# Designing a minibinder against a bacterial DUF4198 protein

Our target was a DUF4198 domain-containing protein from bacteria.

Target sequence: MAKTPSKRLAWWLPLLSAVCISAQAHTPYLLPTSFEASPRAVISVDASFADKFFIPEVAFGETRFTVTAPDGSVTPMADVRQFKTRTVAEHQLPDEKGTYRVSTGPRLGAVFRSWERNGKVETARDPATPTPADARLLSHYQSLSVSETYITVGKPSRAALAPSGKGLEIVPVTHPADLFAGEKFDFTVQYDGKPLAAQKVEIFRSAMDLASQHSVDALTTDGEGRISYALPKSGIYLALVRYRADAPAGAAAPQYGNNYTLTFRVLAQ

Starting minibinder, 79 residues: NEELRKQLALARDIINTIRRARKFLYDLMNLVEESPEAKSPEGKAALETMEAIDDTLDKMKNYYQRVAAELEQAIAASQ

Predicted starting complex, target first:
């Protein structure tokens, strides 16, 4: 008995929502010139949004870049230059060996709103466009992006791996300086310090290797937010997590669409 | 040009082997640091020696990184 046409409506609604989410063209990244440095070196990182990694398309700016030193102290990066396709940030390292974390910090972006009307999914053309009275709201969120990477001087250390406890994070368990092809990269995914179970993580390898034009693996966290990723090849990788969460009162949208990326290097055996 | 690519592959293999050796050295240093002997004069001398070995391995890695960069330039110029 077809009292509820919800069978047909229910079938397409999750698919159309997924299509809208997956239609985001650009993904943030933070790429260091090198994953290793000498004491007192000047490190340099590129921050951008792109379709293929690591070919910059839109500068990742309007944020506070930071470096977390081996002792856990956090310093803002003062030498930041925004170009059209990328932002370059540089930092003078101290004379301390260990692992440094480089972060873009959180960057609030565009507000996205979509609705279903007359069986079609439509997207607001600008933030001021009202949701039509005859439409059913499907999504309303503000993009929030963070990209991070690690740079190690001499012997690796672990203090800079500690999570901030704010926002979406990948927390390495295997040290990022110890990633080798044929071995595993263990990490956890959390939001506001709480592990995310059943969370999708997409893995990309650099597009400079023509064999990696799309994600090379799609992973899902366990009940404690853990992934153990078997590293297939050496190269430069990006891990991407997307997570929708409630935004605080007074925010531009009721939710944040969080995008977190970690750039890491895998060494050959 | 084939010889240049062979030499580049060898330089990259050397760099990677040095990185693996440094990882083993760091694992050893961590074990020694956790041992009761770490605070003895012998333990301290061993850790200092291992640090000096790592400094040497770093210099070797940097040298072969320069060799690889020069080979990359030579290959690019030959195309």
């Amino acid at each position: 008995m077809a009292k509820t046409p919800s069978k047909r409506l229910a079938w397409w609604l999750p698919l159309l929502s997924a299509v809208c989410i997956s239609a985001q063209a650009h993904t943030p990244y933070l790429l260091p010139t090198s994953f290793e440095a000498s004491p007192r070196a000047v490190i340099s990182v590129d921050a951008s949004f792109a379709d293929k990694f690591f070919i910059p398309e839109v500068a990742f700016g309007e944020t506070r870049f930071t470096v977390t030193a081996p002792d856990g102290s956090v310093t803002p990066m003062a030498d930041v230059r925004q170009f059209k396709t990328r932002t370059v940030a540089e930092h003078q390292l101290p004379d301390e060996k260990g692992t440094y974390r480089v972060s873009t910090g959180p960057r609030l972006g565009a507000v996205f709103r979509s609705w279903e009307r007359n069986g079609k999914v439509e997207t607001a053309r600008d933030p001021a466009t009202p949701t039509p009275a005859d439409a059913r709201l499907l999504s309303h969120y503000q993009s929030l992006s963070v990209s991070e990477t690690y740079i190690t001087v001499g012997k690796p250390s672990r203090a800079a791996l500690a999570p901030s406890g704010k926002g979406l994070e990948i927390v390495p368990v295997t040290h990022p300086a110890d990633l080798f092809a044929g071995e595993k990269f263990d990490f956890t995914v959390q939001y506001d310090g709480k592990p995310l179970a059943a969370q999708k993580v997409e893995i990309f390898r650099s597009a400079m290797d023509l064999a990696s034009q799309h994600s090379v693996d799609a992973l899902t966290t366990d009940g404690e937010g853990r992934i153990s990723y078997a590293l297939p090849k050496s190269g430069i990788y990006l891990a991407l997590v997307r997570y929708r969460a409630d935004a605080p009162a007074g925010a531009a949208a009721p939710q944040y669409g969080n995008n977190y990326t970690l750039t890491f290097r895998v060494l050959a055996q | 040009n084939e010889e240049l690519r062979k030499q580049l592959a060898l330089a990259r293999d050397i760099i990677n082997t040095i990185r693996r050796a440094r990882k083993f050295l760091y694992d050893l240093m961590n074990l020694v640091e956790e041992s009761p002997e770490a605070k003895s004069p012998e333990g301290k001398a061993a850790l200092e020696t291992m640090e000096a070995i790592d400094d040497t391995l770093d210099k070797m890695k940097n040298y072969y990184q320069r060799v690889a960069a020069e080979l990359e330039q030579a290959i690019a110029a030959s195309q």

Every structure and binding effect described here was computed, and none was measured.

## 1. R20Q and M29Q

With R20Q and M29Q made, the binder was predicted to bind the target worse. Both positions lay on its first helix. Arg20 had rested against the target's Phe180 and Gln269 and hydrogen-bonded to the Gln269 backbone. Glutamine kept the bond but lost the packing. Gln29, like the methionine before it, leaned on target Lys155. Either substitution could have been responsible, and neither was kept.

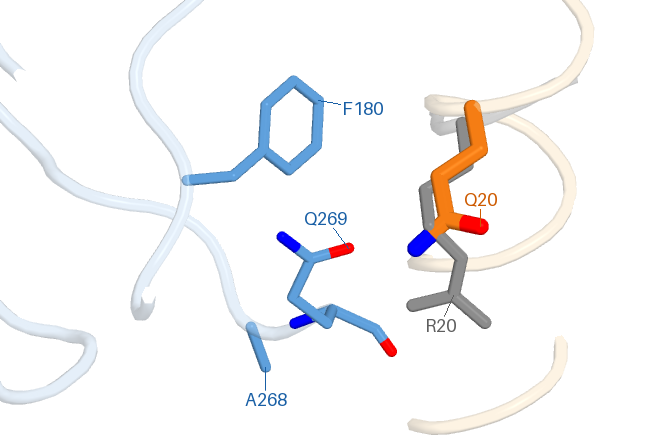
R20Q beside target Phe180, Ala268 and Gln269, with the old side chain gray, the new one orange and target residues blue. These views use one predicted model apiece and draw its polar contacts as dashes; some don't hold up in repeat predictions, and the text doesn't count them.

## 2. D54N

The D54N mutant's predicted grip was far looser than the starting design's. Asp54, on the binder's second helix, had only grazed target Gly154, yet swapping its charged carboxylate for a neutral amide left no reliable binding arrangement. So faint a contact did not explain the loss. Asp54 stayed.

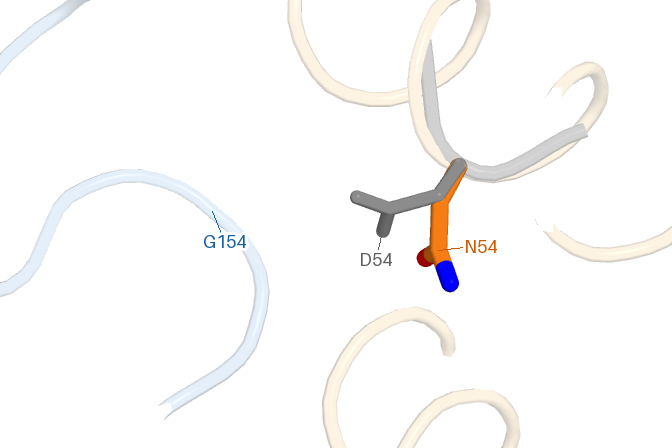
D54N near target Gly154, with the mutant laid onto the earlier design's pose.

## 3. N16W

The N16W mutant bound worse in the prediction. Asn16, on the binder's first helix, had just brushed target Ala268. With tryptophan there, the binder's placement became uncertain. Perhaps the large ring was hard to accommodate, but that was only an inference. The substitution was dropped.

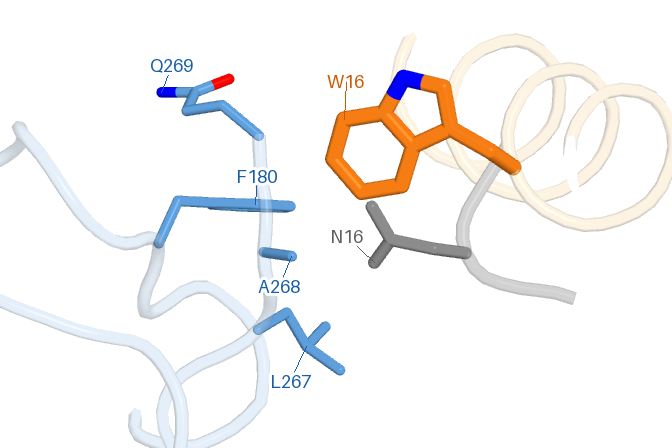
N16W with target Phe180, Leu267, Ala268 and Gln269.

## 4. Y26A

With Y26A in place, computed binding was far weaker than for the best design so far, still the starting sequence. From the binder's first helix, Tyr26 had lain against a target loop at Gly154, Lys155 and Pro156, and hydrogen-bonded to the Gly154 backbone. Alanine offered neither a ring nor a hydroxyl, and no convincing complex emerged. Because this substitution came alone, it suggested that the tyrosine was an anchor. Tyr26 stayed.

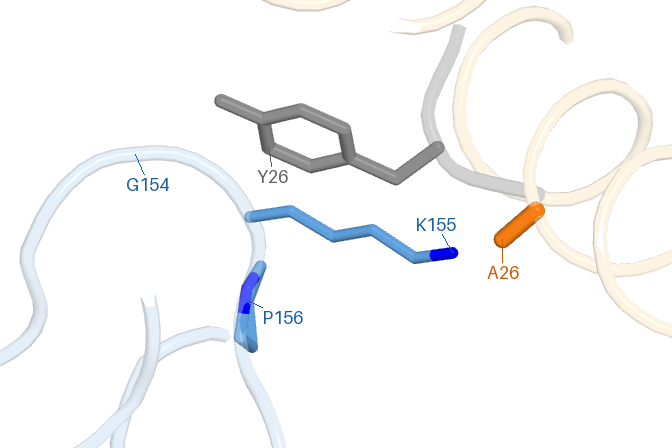
Y26A beside target Gly154, Lys155 and Pro156.

## 5. R19H and Y26I

For R19H with Y26I, predicted binding went sharply downward. Arg19, on the binder's first helix, had formed a salt bridge with target Glu36 and packed against Leu267, while sitting near the target's similarly positive Arg265. The mutant could not be placed reliably. Isoleucine was hydrophobic but lacked tyrosine's flat ring and hydroxyl, which might alone have accounted for the drop. Histidine's own effect remained unknown, and both were discarded.

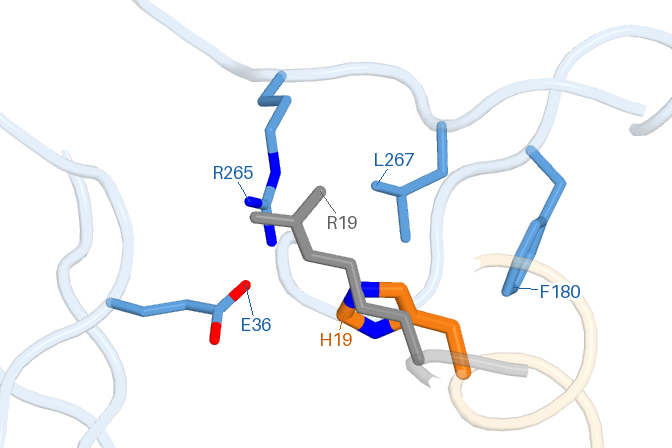
R19H among target Glu36, Phe180, Arg265 and Leu267.

## 6. Y26R and D58F

In the model, Y26R and D58F appeared to leave the binder far worse at binding, without a dependable position on the target. Arginine removed the binder's tyrosine ring and would have brought positive charge toward target Lys155, a plausible mismatch. On the binder's second helix, Asp58 had scarcely reached target Ser38. This mutant could not separate the two effects, and it was set aside.

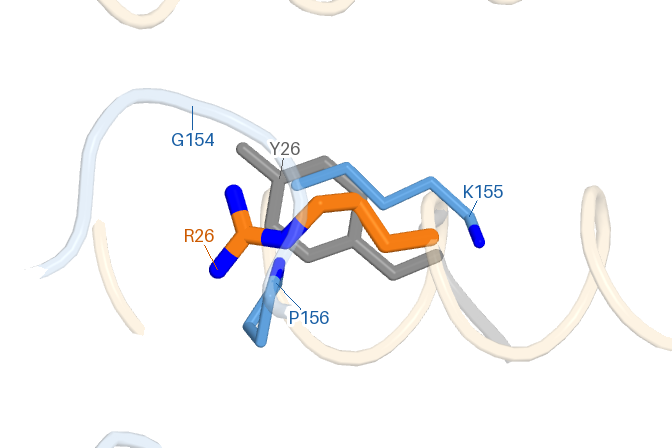
Y26R near target Gly154, Lys155 and Pro156, overlaid on the earlier design's pose.

## 7. K61R and N62Q

Once K61R and N62Q were made, the binder was expected to bind about equally well. On its second helix, Arg61 preserved the lysine's packing and salt bridge with target Glu36, as you might expect from another long, positive side chain. Binder Asn62 had only skimmed target Ser38, whereas the longer glutamine hydrogen-bonded to it. Even with that new bond, the pair brought no clear gain, so the starting design stood.

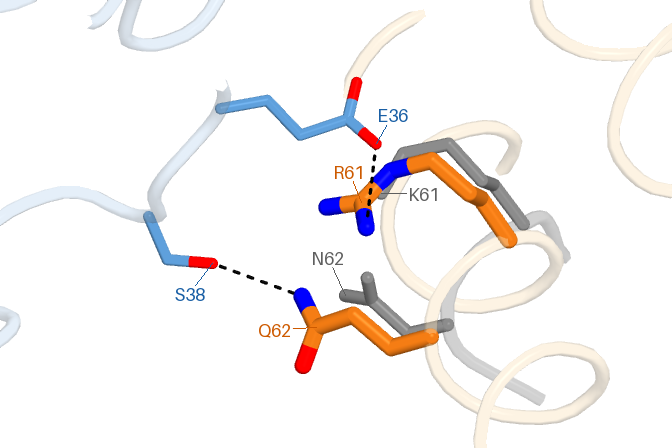
K61R and N62Q beside target Glu36 and Ser38.

## 8. R19D

The R19D mutant's modelled grip was tighter than before. Asp19 still packed against target Leu267, but it gave up the salt bridge to target Glu36 and put a negative charge near it instead. Like charges also met elsewhere, with binder Asp58 near target Glu36 and binder Lys61 near target Arg265.

So why the gain? One reading was that removing the repulsion between binder Arg19 and target Arg265 outweighed those costs, although the contacts did not settle it. This mutant became the best design so far.

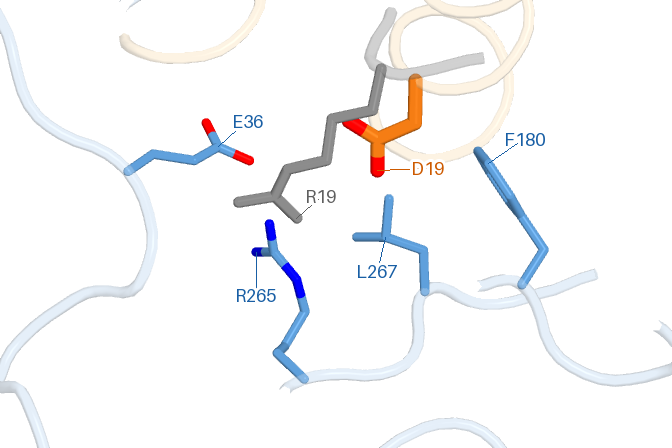
R19D among target Glu36, Phe180, Arg265 and Leu267.

## 9. N16T and R20Q

The mutant adding N16T and R20Q was predicted to bind better than the design with R19D alone. Where binder Asn16 had hardly met target Ala268, threonine settled against both Ala268 and Gln269. Binder position 20, meanwhile, lost its packing and backbone hydrogen bond with target Gln269, and the glutamine only brushed that residue and Phe180.

The compact, branched threonine may have suited this spot better than the bulky tryptophan had, but neither substitution was tested alone. Both were carried forward.

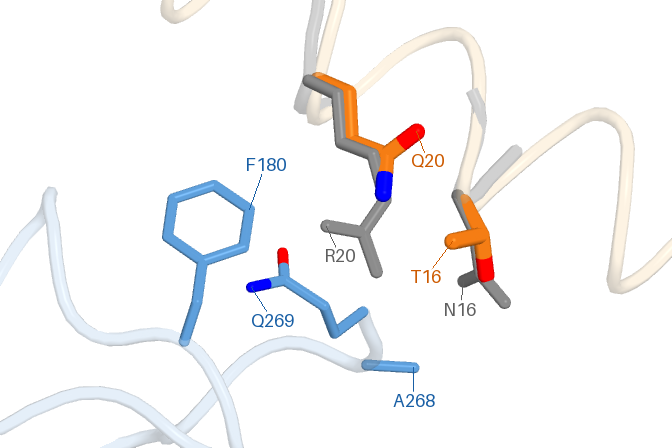
R20Q and N16T beside target Phe180, Ala268 and Gln269.

## 10. K39N and D58F

With K39N and D58F in place, predicted binding was stronger than for the best design so far. Position 39, in a binder loop, made no lasting target contact as either residue. At position 58, an aspartate close to the target's negative Glu36 became a neutral ring lying across Glu36, Ala37 and Ser38. The like-charge contact between binder Asp19 and target Glu36 also disappeared.

Trading repulsion for packing was a likely explanation, though a contribution from K39N could not be excluded. The result also pointed to Y26R as the trouble in the sixth mutant. K39N and D58F were both kept.

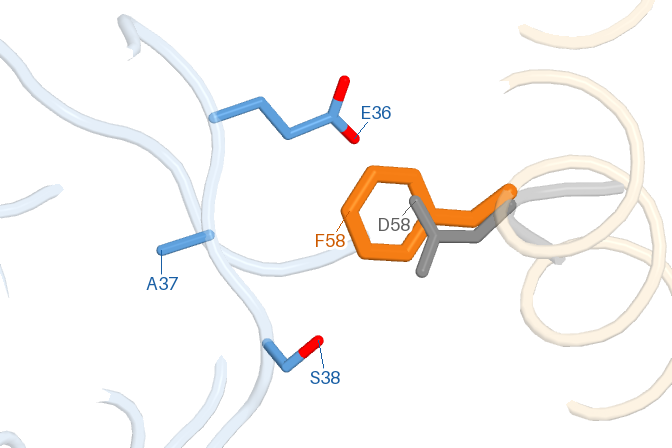
D58F beside target Glu36, Ala37 and Ser38.

## 11. Y26E and N30Q

Y26E and N30Q sent computed binding steeply downward. Binder Tyr26 had covered the target loop around Lys155, and Asn30, a helical turn along, had hydrogen-bonded to that lysine. You might have expected glutamate to suit a positive neighbour, but no trustworthy complex appeared. Charge probably could not stand in for the ring, though lengthening residue 30 may also have hurt. Neither was kept.

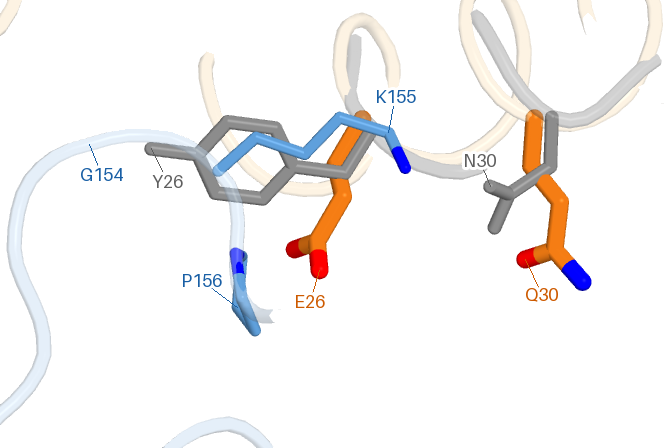
Y26E and N30Q near target Gly154, Lys155 and Pro156, overlaid on the earlier design's pose.

## 12. E51A and D55N

In the model, E51A and D55N seemed to leave the binder worse at holding the target. Glu51 and Asp55, on its second helix, had each formed a salt bridge with target Lys97, and Glu51 had packed against it too. Ala51 hardly reached the lysine, and Asn55 made no consistent target contact. Lost charge pairing was the natural inference, and both acids stayed.

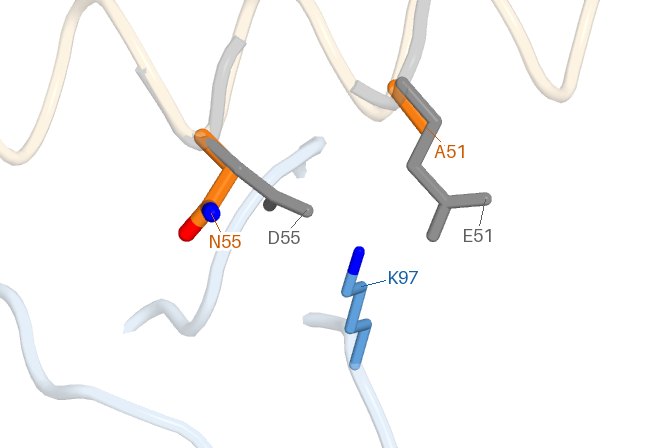
E51A and D55N beside target Lys97.

## 13. M29V and K61R

When M29V and K61R were made, the binder was predicted to bind far worse, and its placement became unreliable. Binder Met29 had rested on target Lys155, while binder Lys61 had paired with target Glu36, close to Arg265.

K61R had been tolerated earlier, so suspicion fell on valine, shorter than methionine and less comfortable in a helix. But the surrounding sequence had changed since then, so arginine could not be cleared. Both were dropped.

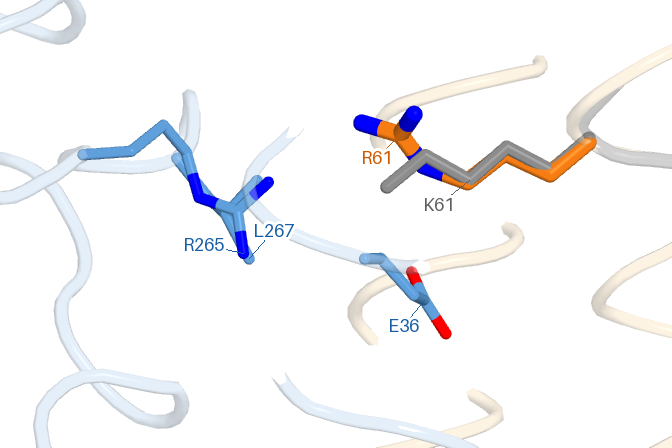
K61R near target Glu36, Arg265 and Leu267, overlaid on the earlier design's pose.

## 14. E33Y and D55L

The expected grip of the E33Y and D55L mutant was far looser than before. Binder Glu33, on the first helix, had formed a salt bridge with target Lys155, as binder Asp55 had with target Lys97. Neither tyrosine nor leucine could supply that negative charge, which plausibly explained the loss, although there was no reliable complex to inspect. Neither was retained.

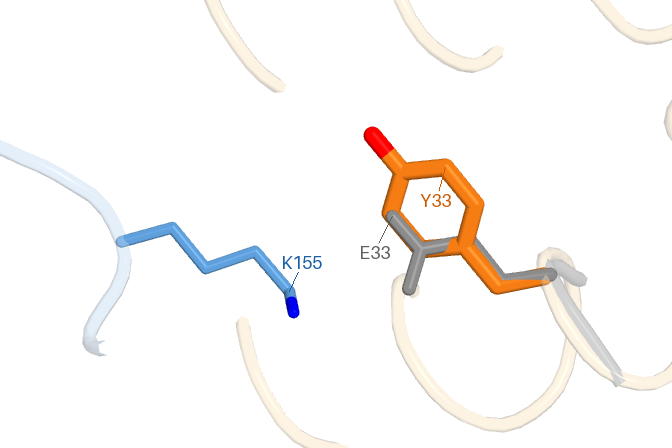
E33Y near target Lys155, overlaid on the earlier design's pose.

## The final design and what the target asked of it

The best design overall was the tenth mutant, carrying N16T, R19D, R20Q, K39N and D58F. It was predicted to bind far better than the start, with a confidently modelled interface.

Final sequence: NEELRKQLALARDIITTIDQARKFLYDLMNLVEESPEANSPEGKAALETMEAIDDTLFKMKNYYQRVAAELEQAIAASQ

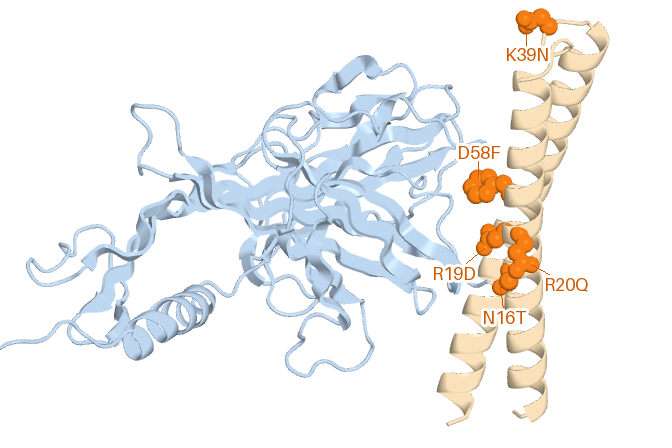
The whole final complex, with the target pale blue, the binder pale orange and side chains that differ from the start as orange spheres.

Above all, the predictions favored tyrosine at binder position 26, packed against the target loop from Gly154 to Pro156 and hydrogen-bonded to its backbone. Around target Lys155, they favored keeping the binder's flexible, hydrophobic Met29, hydrogen-bonding Asn30 and acidic Glu33. Target Lys97 was best served by acids at binder positions 51 and 55.

Near target Glu36, the favored design placed an aromatic ring at binder position 58 and made salt bridges through its positive Arg22 and Lys61. Its Lys23 paired with target Asp178 and rested on Phe180, though positions 22 and 23 were never varied. Toward the target's C-terminus, the predictions preferred aspartate to arginine at binder position 19, and a compact threonine at 16 together with glutamine at 20.

They argued against tryptophan at binder position 16, against stripping away the acids facing the target's lysines, and against changing binder Asp54 to asparagine, however slight its contact looked. Most consistently, they argued against replacing Tyr26: every mutant that lacked it was predicted to bind far worse.